# Fitting a nanobody to an Alcaligenaceae recombinase

A tryptophan, the bulkiest of amino acids, marks this site on a recombinase from Alcaligenaceae. It sits in a helix, on a surface made of both helices and loops.

Target sequence: MKGRPVTVEQKRFHDQMASLGCIASWKDGFFDPMVSIHHIDGRTKPNAHWLVLPLSAGNHQHGTGAPGRIAVHPHKGQFEARYGKQMDLLRECIQMLLARGVDVPEAELEAAGMKKENPATAVTVLGAIQRYTEVY

Starting nanobody (VHH) sequence: QVQLQESGGGLVQPGGSLRLSCAASGLTSSNNAMSWYRQAPGKERELVATTGTSGSYIQYADSVKGRFTISRDNAKNTVSLQMNSLKPEDTAVYYCNLLLFRPGVISSYWGQGTQVTVSS

Predicted structure:
């Protein structure tokens, strides 16, 4: 079955994800900028191109990188035991992008099960009677 | 209620140093990122430095790398920005930002800002 085409917005998101370096290498305590985009749940489902991780060769495909790296293909169970569930890693990547001021598309947030909230603003000193209202 | 208080701004000569501090109160989660942004007159607010939720990975804007150092005290929920070798182009209002991450929810909070002026 052929995969879904990648939209321009999704390609931009993939480039931003790749800019983080390998998420698994971060968990191992070092930065590896040489990554490819791994699809968590294949390429055919409606959200397929939103559900991605930036992984080094050795963390993506067994035998394609430095010795001793745990690769999601074919060792998904071992990979997740070491690094966490792939959807949790995706959300961590999104958190890293948001912390860096990157605009993450609403479609990506929805696909990852995340939403932004606008909390209430602070009370001014001169207007101490204004209530701070926390949205969430 | 989350509140952020910046301090440490001021007037300094080129080549000088300042240390900014931002204290967060009212946090409901330890999963958060703290960042410094700055905005010069007539310019867009820009990221200066950030520290991630673990404190193990730090990012800097290219314009400040090697001169600025972000650090964090998780026990006090305080982030600091050590600014060395300051240049006139570093003149801006510096804002502390906190992203609070809870299951499925991202909240963003901003401080009031502190002025940094680098001038002869």
């Amino acid at each position: 079955m052929k995969g879904r085409p990648v939209t321009v917005e999704q390609k931009r998101f993939h480039d931003q994800m790749a800019s983080l370096g390998c998420i698994a290498s971060w968990k191992d305590g070092f930065f590896d900028p040489m990554v490819s985009i791994h699809h968590i749940d294949g390429r055919t489902k409606p959200n397929a191109h939103w559900l991605v991780l930036p992984l080094s060769a050795g963390n993506h495909q067994h035998g394609t990188g430095a010795p001793g790296r745990i690769a999601v293909h074919p060792h998904k169970g071992q990979f997740e035991a070491r690094y966490g569930k792939q959807m949790d890693l995706l959300r961590e990547c999104i958190q890293m992008l948001l912390a860096r001021g990157v605009d993450v598309p609403e479609a990506e947030l929805e696909a990852a099960g995340m939403k932004k909230e606008n909390p209430a603003t602070a009370v001014t000193v001169l207007g101490a009677i204004q209530r701070y209202t926390e949205v969430y | 209620q989350v509140q952020l208080q910046e301090s440490g701004g001021g007037l300094v000569q080129p080549g000088g140093s300042l240390r900014l501090s931002c204290a967060a109160s009212g946090l409901t989660s330890s999963n958060n990122a703290m960042s410094w942004y700055r905005q010069a007159p007539g310019k867009e607010r820009e990221l200066v430095a950030t520290t991630g939720t673990s404190g193990s990975y730090i990012q800097y804007a290219d314009s400040v790398k090697g001169r600025f150092t972000i650090s964090r005290d998780n026990a006090k929920n305080t982030v600091s920005l050590q600014m060395n070798s300051l240049k006139p182009e570093d003149t801006a209002v510096y804002y502390c930002n906190l992203l609070l991450f809870r299951p499925g929810v991202i909240s963003s909070y901003w401080g009031q800002g502190t002025q940094v002026t680098v001038s002869s």

All structures and binding changes here come from a computational model, not from measurement. Numbering runs sequentially along each chain and follows no antibody scheme.

At the start, the binder's CDR2 meets target Trp26, Met96, Ala99 and Arg100. Its CDR3 touches target Gln95, Leu98 and Ala99 and pairs with the backbone of target Lys115 and Glu117. Every mutation is made in the binder and judged against the parent, the best design so far.

## Trial 1: Y109F

If you try Y109F, what binding outcome do you anticipate?

Result: A predicted improvement. Tyr109 in CDR3 rests against target Pro119, whereas phenylalanine, lacking the hydroxyl, finds no lasting partner. The binder shifts, and its Tyr57 picks up target Ala99. That repositioning may help, but the local contacts do not explain the gain. Y109F is carried forward.

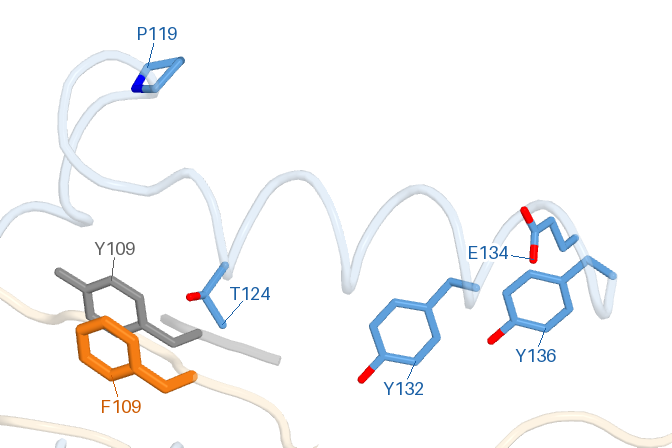
Y109F, with the old side chain gray, the new one orange, and target residues including Pro119, Tyr132 and Tyr136 blue. Here and below, any dashes link polar atoms that lie close in one sampled model; a bond that most other predictions lack is treated as absent in the text.

## Trial 2: Y57L + F109S

Does Y57L + F109S damage binding?

Result: It does; predicted binding suffers badly. Tyr57 in CDR2 lies against target Met96, Ala99 and Arg100 and hydrogen-bonds to the target backbone, while Phe109 in CDR3 has no regular partner. The variant cannot be placed reliably. Losing the ring at 57 is a plausible cause, though the mutations are not separated. The parent stays.

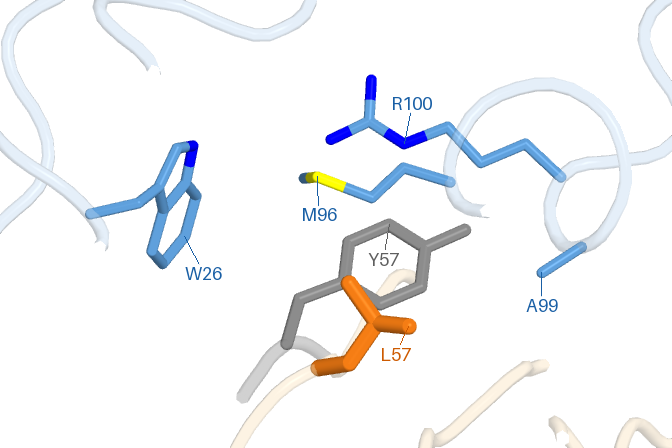
Y57L overlaid on the parent's pose, with target Trp26, Met96, Ala99 and Arg100.

## Trial 3: F101D

Is F101D likely to make the binder stickier?

Result: No, it is predicted to be far less sticky. Phe101 in CDR3 leans on target Gln95, and with aspartate no dependable binding arrangement emerges. A short, charged group probably replaces the ring's broad surface poorly and is costly to bury. The mutation is dropped.

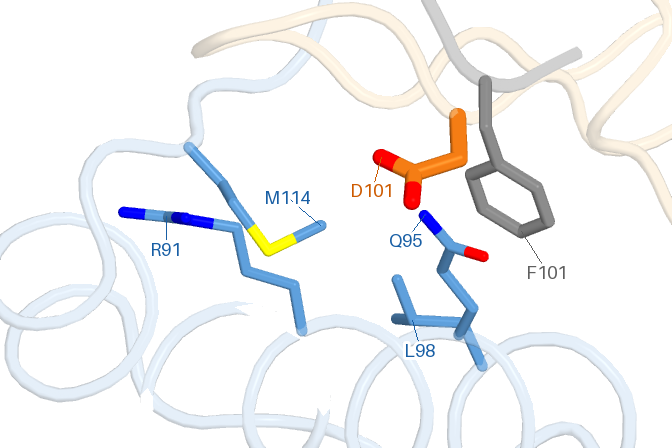
F101D overlaid on the parent's pose, with target Arg91, Gln95, Leu98 and Met114.

## Trial 4: S108E

What would you expect S108E to do to binding?

Result: Essentially no predicted change. The pose moves, but neither serine nor glutamate at this CDR3 position holds a target contact, which may be why the negative charge is tolerated. The parent stays.

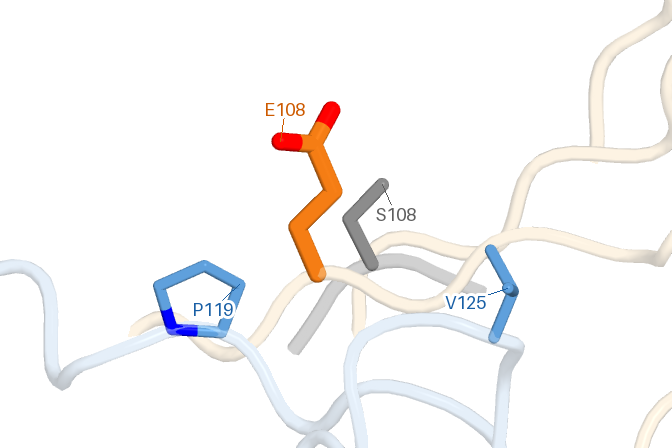
S108E with target Pro119 and Val125.

## Trial 5: A33F + V105R

Would you judge A33F + V105R harmful to binding?

Result: It is; modelled binding falls sharply. Ala33 in CDR1 touches target Ala99, and Val105 in CDR3 touches target Glu117. The variant has no trustworthy pose. Phenylalanine may crowd the helix, or arginine may unsettle CDR3 despite the nearby opposite charge. Neither can be blamed individually, and neither is kept.

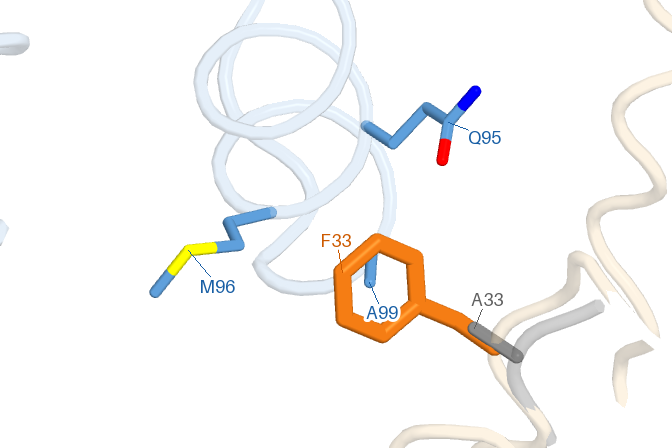
A33F overlaid on the parent's pose, with target Gln95, Met96 and Ala99.

## Trial 6: G104Y

Is G104Y likely to tighten the binder's grip?

Result: No, the predicted grip is much weaker. Gly104 in CDR3 hydrogen-bonds to target Lys115, backbone to backbone, and the tyrosine variant finds no convincing fit. The pairing may need glycine's small size or its unusual backbone freedom. Glycine stays.

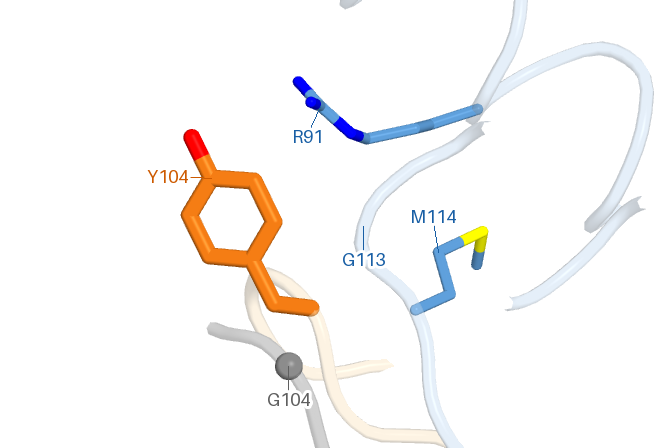
G104Y with target Arg91, Gly113 and Met114.

## Trial 7: G52Y

If you try G52Y, how should binding respond?

Result: With a predicted improvement. Gly52 in CDR2 makes no persistent contact, but tyrosine lies against target Gln95 and Met96 and hydrogen-bonds to that glutamine. As the pose adjusts, binder Tyr57 leaves target Ala99 and gains a hydrogen bond to target Arg100. The new ring probably fills unused space along the helix, suiting both its greasy and polar groups. G52Y joins the parent.

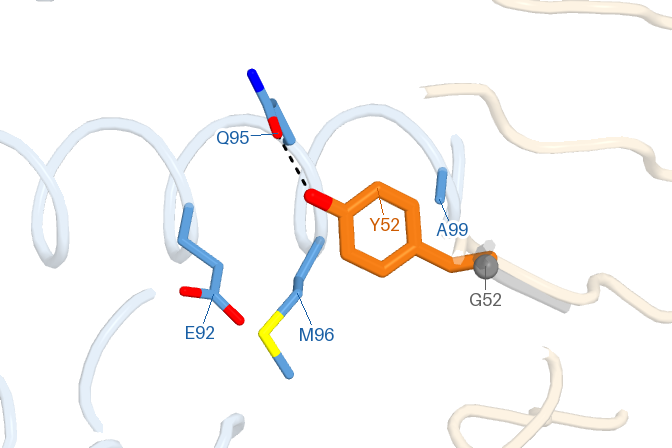
G52Y with target Glu92, Gln95, Met96 and Ala99.

## Trial 8: I106E + S107H

Does I106E + S107H weaken binding?

Result: It does; the computed loss is large. In CDR3, Ile106 nestles against target Leu98, Met114 and Lys116, and its backbone pairs with target Lys115 and Glu117. Binder Ser107 also hydrogen-bonds to that glutamate. The variant's placement is uncertain. A charge beside leucine and methionine is a likely problem, although histidine may contribute. Both mutations are dropped.

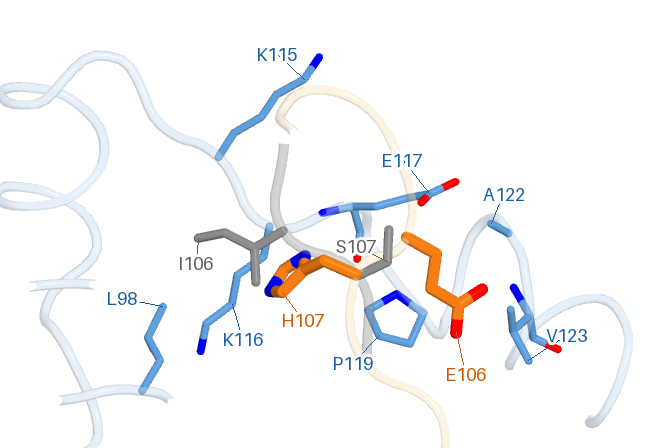
I106E + S107H overlaid on the parent's pose, with target residues including Leu98, Lys115, Lys116 and Glu117.

## Trial 9: I106L

Is I106L likely to make the binder stickier?

Result: No, it is modelled as far less sticky. Isoleucine provides CDR3's side-chain packing and backbone pairing just described, yet leucine yields no reliable complex. The two are similar in size and greasiness but branch at different carbons, so this position appears to demand a particular shape. Isoleucine also favors the extended backbone typical of such pairing. The parent stays.

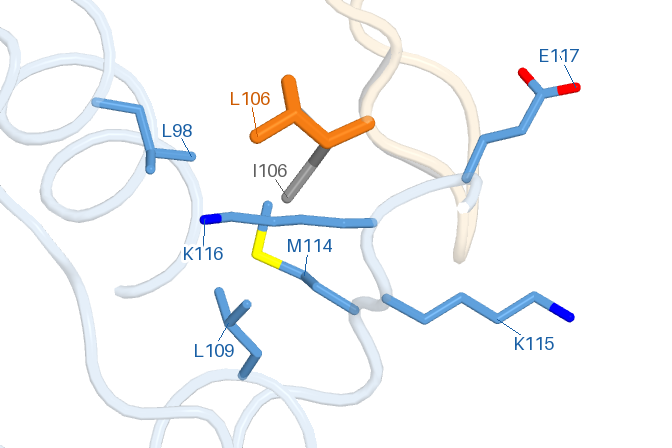
I106L overlaid on the parent's pose, with target residues including Leu98, Leu109 and Met114.

## Trial 10: N31T + S108K

What outcome do you anticipate for N31T + S108K?

Result: A computed improvement. Position 31 in CDR1 only grazes target Gln95, before and after. In CDR3, the unengaged Ser108 becomes a lysine lying against target Tyr136, whose ring can suit a long, positively charged chain.

The pose shifts, bringing binder Leu99 and Ile106 onto that tyrosine too, and binder Tyr52 onto target Glu92. Binder Gln59 loses its hydrogen bond to target Arg100, and binder Ile106 leaves target Lys116. The gain may reflect this rearrangement, but neither mutation is tested alone. Both are carried forward.

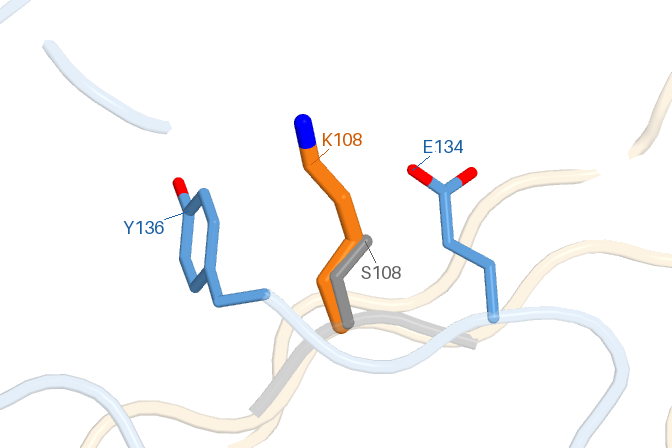
S108K with target Glu134 and Tyr136, the old binder overlaid on the new pose.

## Trial 11: G55F + Y57F

Does G55F + Y57F damage binding?

Result: It doesn't; predicted binding is stable. In CDR2, Gly55 has no settled contact, while Phe55 reaches target Ile23, Trp26, Lys27 and Met96. Binder Phe57 retains tyrosine's packing with target Trp26, Met96 and Arg100 and adds target Leu20. The hydrogen bond to target Arg100 passes from position 57 to binder Gln59, and binder Tyr52 leaves target Glu92. Gains and losses may cancel. The parent stays.

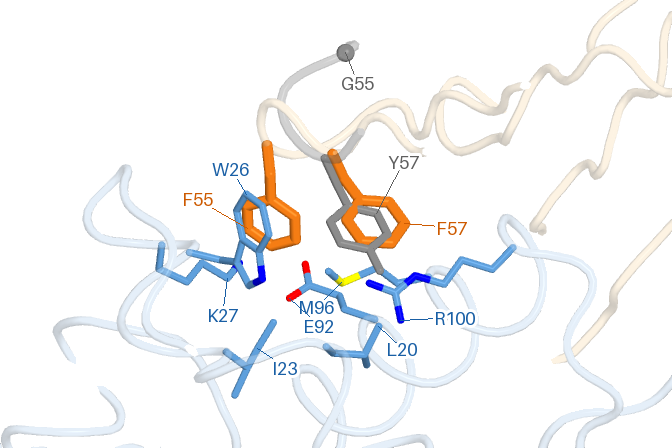
G55F + Y57F with target residues including Leu20, Ile23, Trp26, Met96 and Arg100.

## Trial 12: Y52H + F101Q

Is Y52H + F101Q likely to strengthen the binder's hold?

Result: No, the predicted hold is far weaker. His52 in CDR2 keeps tyrosine's contacts with target Glu92, Gln95 and Met96. In CDR3, Gln101 hydrogen-bonds to target Gln95 but gives up phenylalanine's packing against it and target Leu98.

Binder Ala33 and Thr50 also lose target Ala99, although binder Tyr37 now hydrogen-bonds to its backbone and binder Ser54 engages target Lys27 and Glu92. New polar contacts seem unable to repay the lost packing, though either mutation could be responsible. Neither is kept.

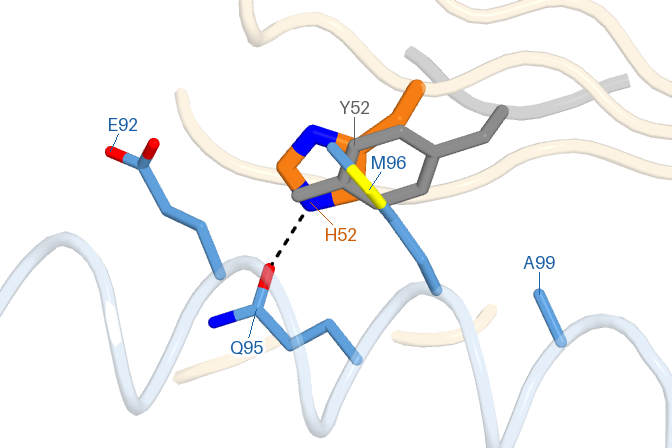
Y52H with target Glu92, Gln95, Met96 and Ala99.

## Trial 13: S35F

If you try S35F, what happens to binding?

Result: A steep predicted decline. Ser35 in CDR1 just brushes target Ala99, and with phenylalanine the model settles on no clear pose. A light contact need not mean spare room, and the ring probably crowds the helix. Serine stays.

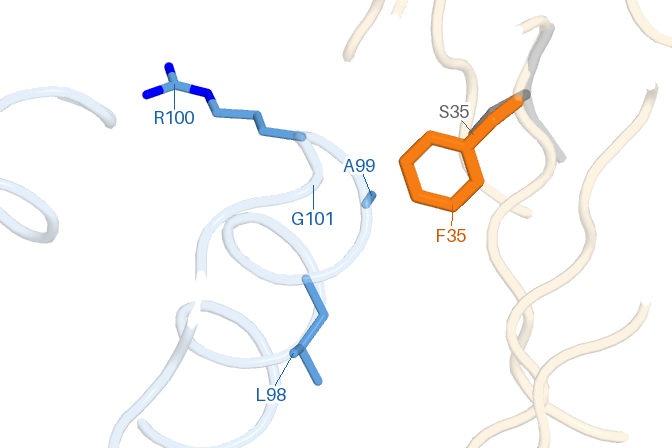
S35F overlaid on the parent's pose, with target Leu98, Ala99, Arg100 and Gly101.

## Trial 14: G55F

Does G55F alone harm binding?

Result: It doesn't; modelled binding holds steady. Where the CDR2 glycine has no partner, phenylalanine again meets target Ile23, Trp26, Lys27 and Met96, and binder Tyr52 again leaves target Glu92. This largely greasy patch accepts a ring, but the contacts do not fully explain why it brings no benefit. The parent stays.

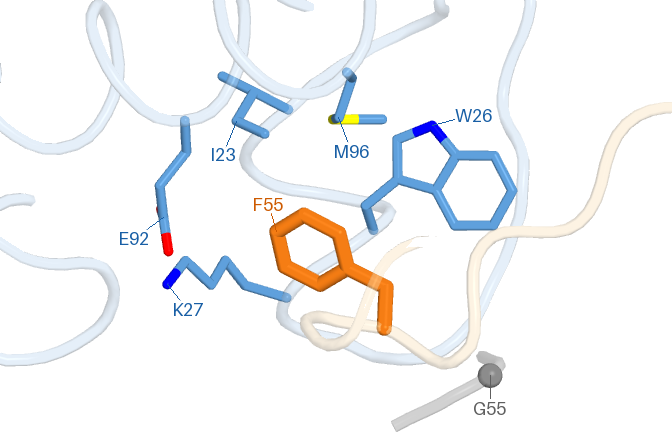
G55F with target Ile23, Trp26, Lys27, Glu92 and Met96, the old binder overlaid on the new pose.

## Trial 15: Y57F

Is Y57F alone likely to make the binder stickier?

Result: No, predicted binding is about unchanged. The CDR2 ring still lies against target Trp26, Met96 and Arg100, and now target Leu20 as well. Its hydrogen bond to the arginine disappears while binder Gln59 forms one, suggesting that the hydroxyl is dispensable. The parent stays.

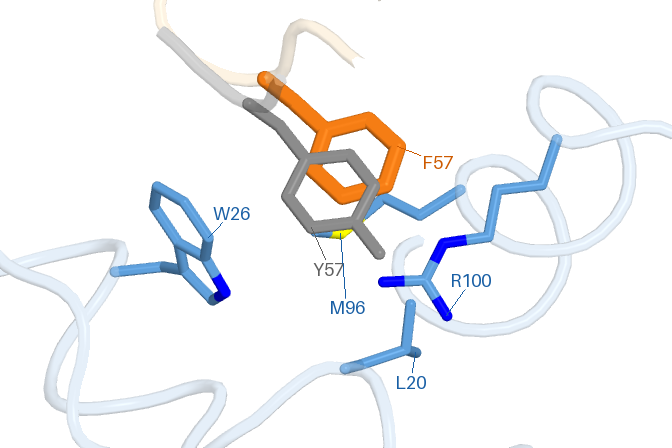
Y57F with target Leu20, Trp26, Met96 and Arg100.

## The best design

The best design carries N31T + G52Y + S108K + Y109F and is predicted to bind far better than the start.

Final sequence: QVQLQESGGGLVQPGGSLRLSCAASGLTSSTNAMSWYRQAPGKERELVATTYTSGSYIQYADSVKGRFTISRDNAKNTVSLQMNSLKPEDTAVYYCNLLLFRPGVISKFWGQGTQVTVSS

Its confidently modelled interface also includes a salt bridge from binder Arg102 to target Glu117, binder Phe109 against target Tyr132, and a hydrogen bond from binder Trp110 to target Glu134.

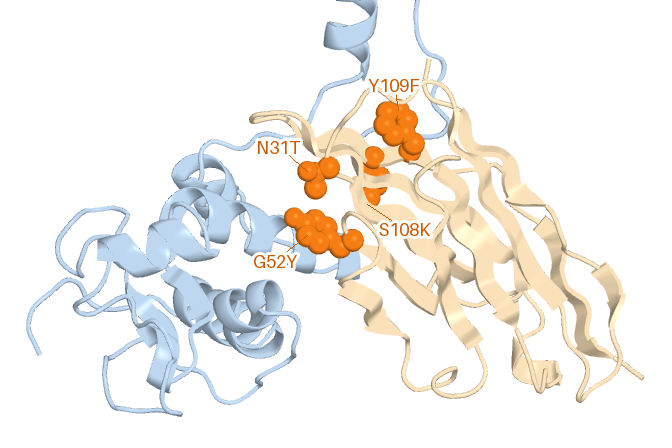
The final complex, with the target pale blue, the binder pale orange and the changed side chains as orange spheres.

## What this target wants

Along the target helix from Glu92 to Arg100, the predictions favor aromatic binder residues: tyrosine at 52, tyrosine or phenylalanine at 57, and phenylalanine at 101. Facing target Ala99, they favor a small residue at binder position 35 and probably at 33.

At the target's Met114 to Glu117 loop, they favor backbone pairing through binder Gly104 and Ile106. They also prefer phenylalanine to tyrosine at binder position 109, and support binder Lys108 against target Tyr136, though only tested alongside N31T.

In the binder, the predictions argue against bulk at 35 or 104, aspartate at 101, and replacing Ile106 even with leucine. An extra ring at 55, beside target Trp26, is tolerated but brings no predicted gain.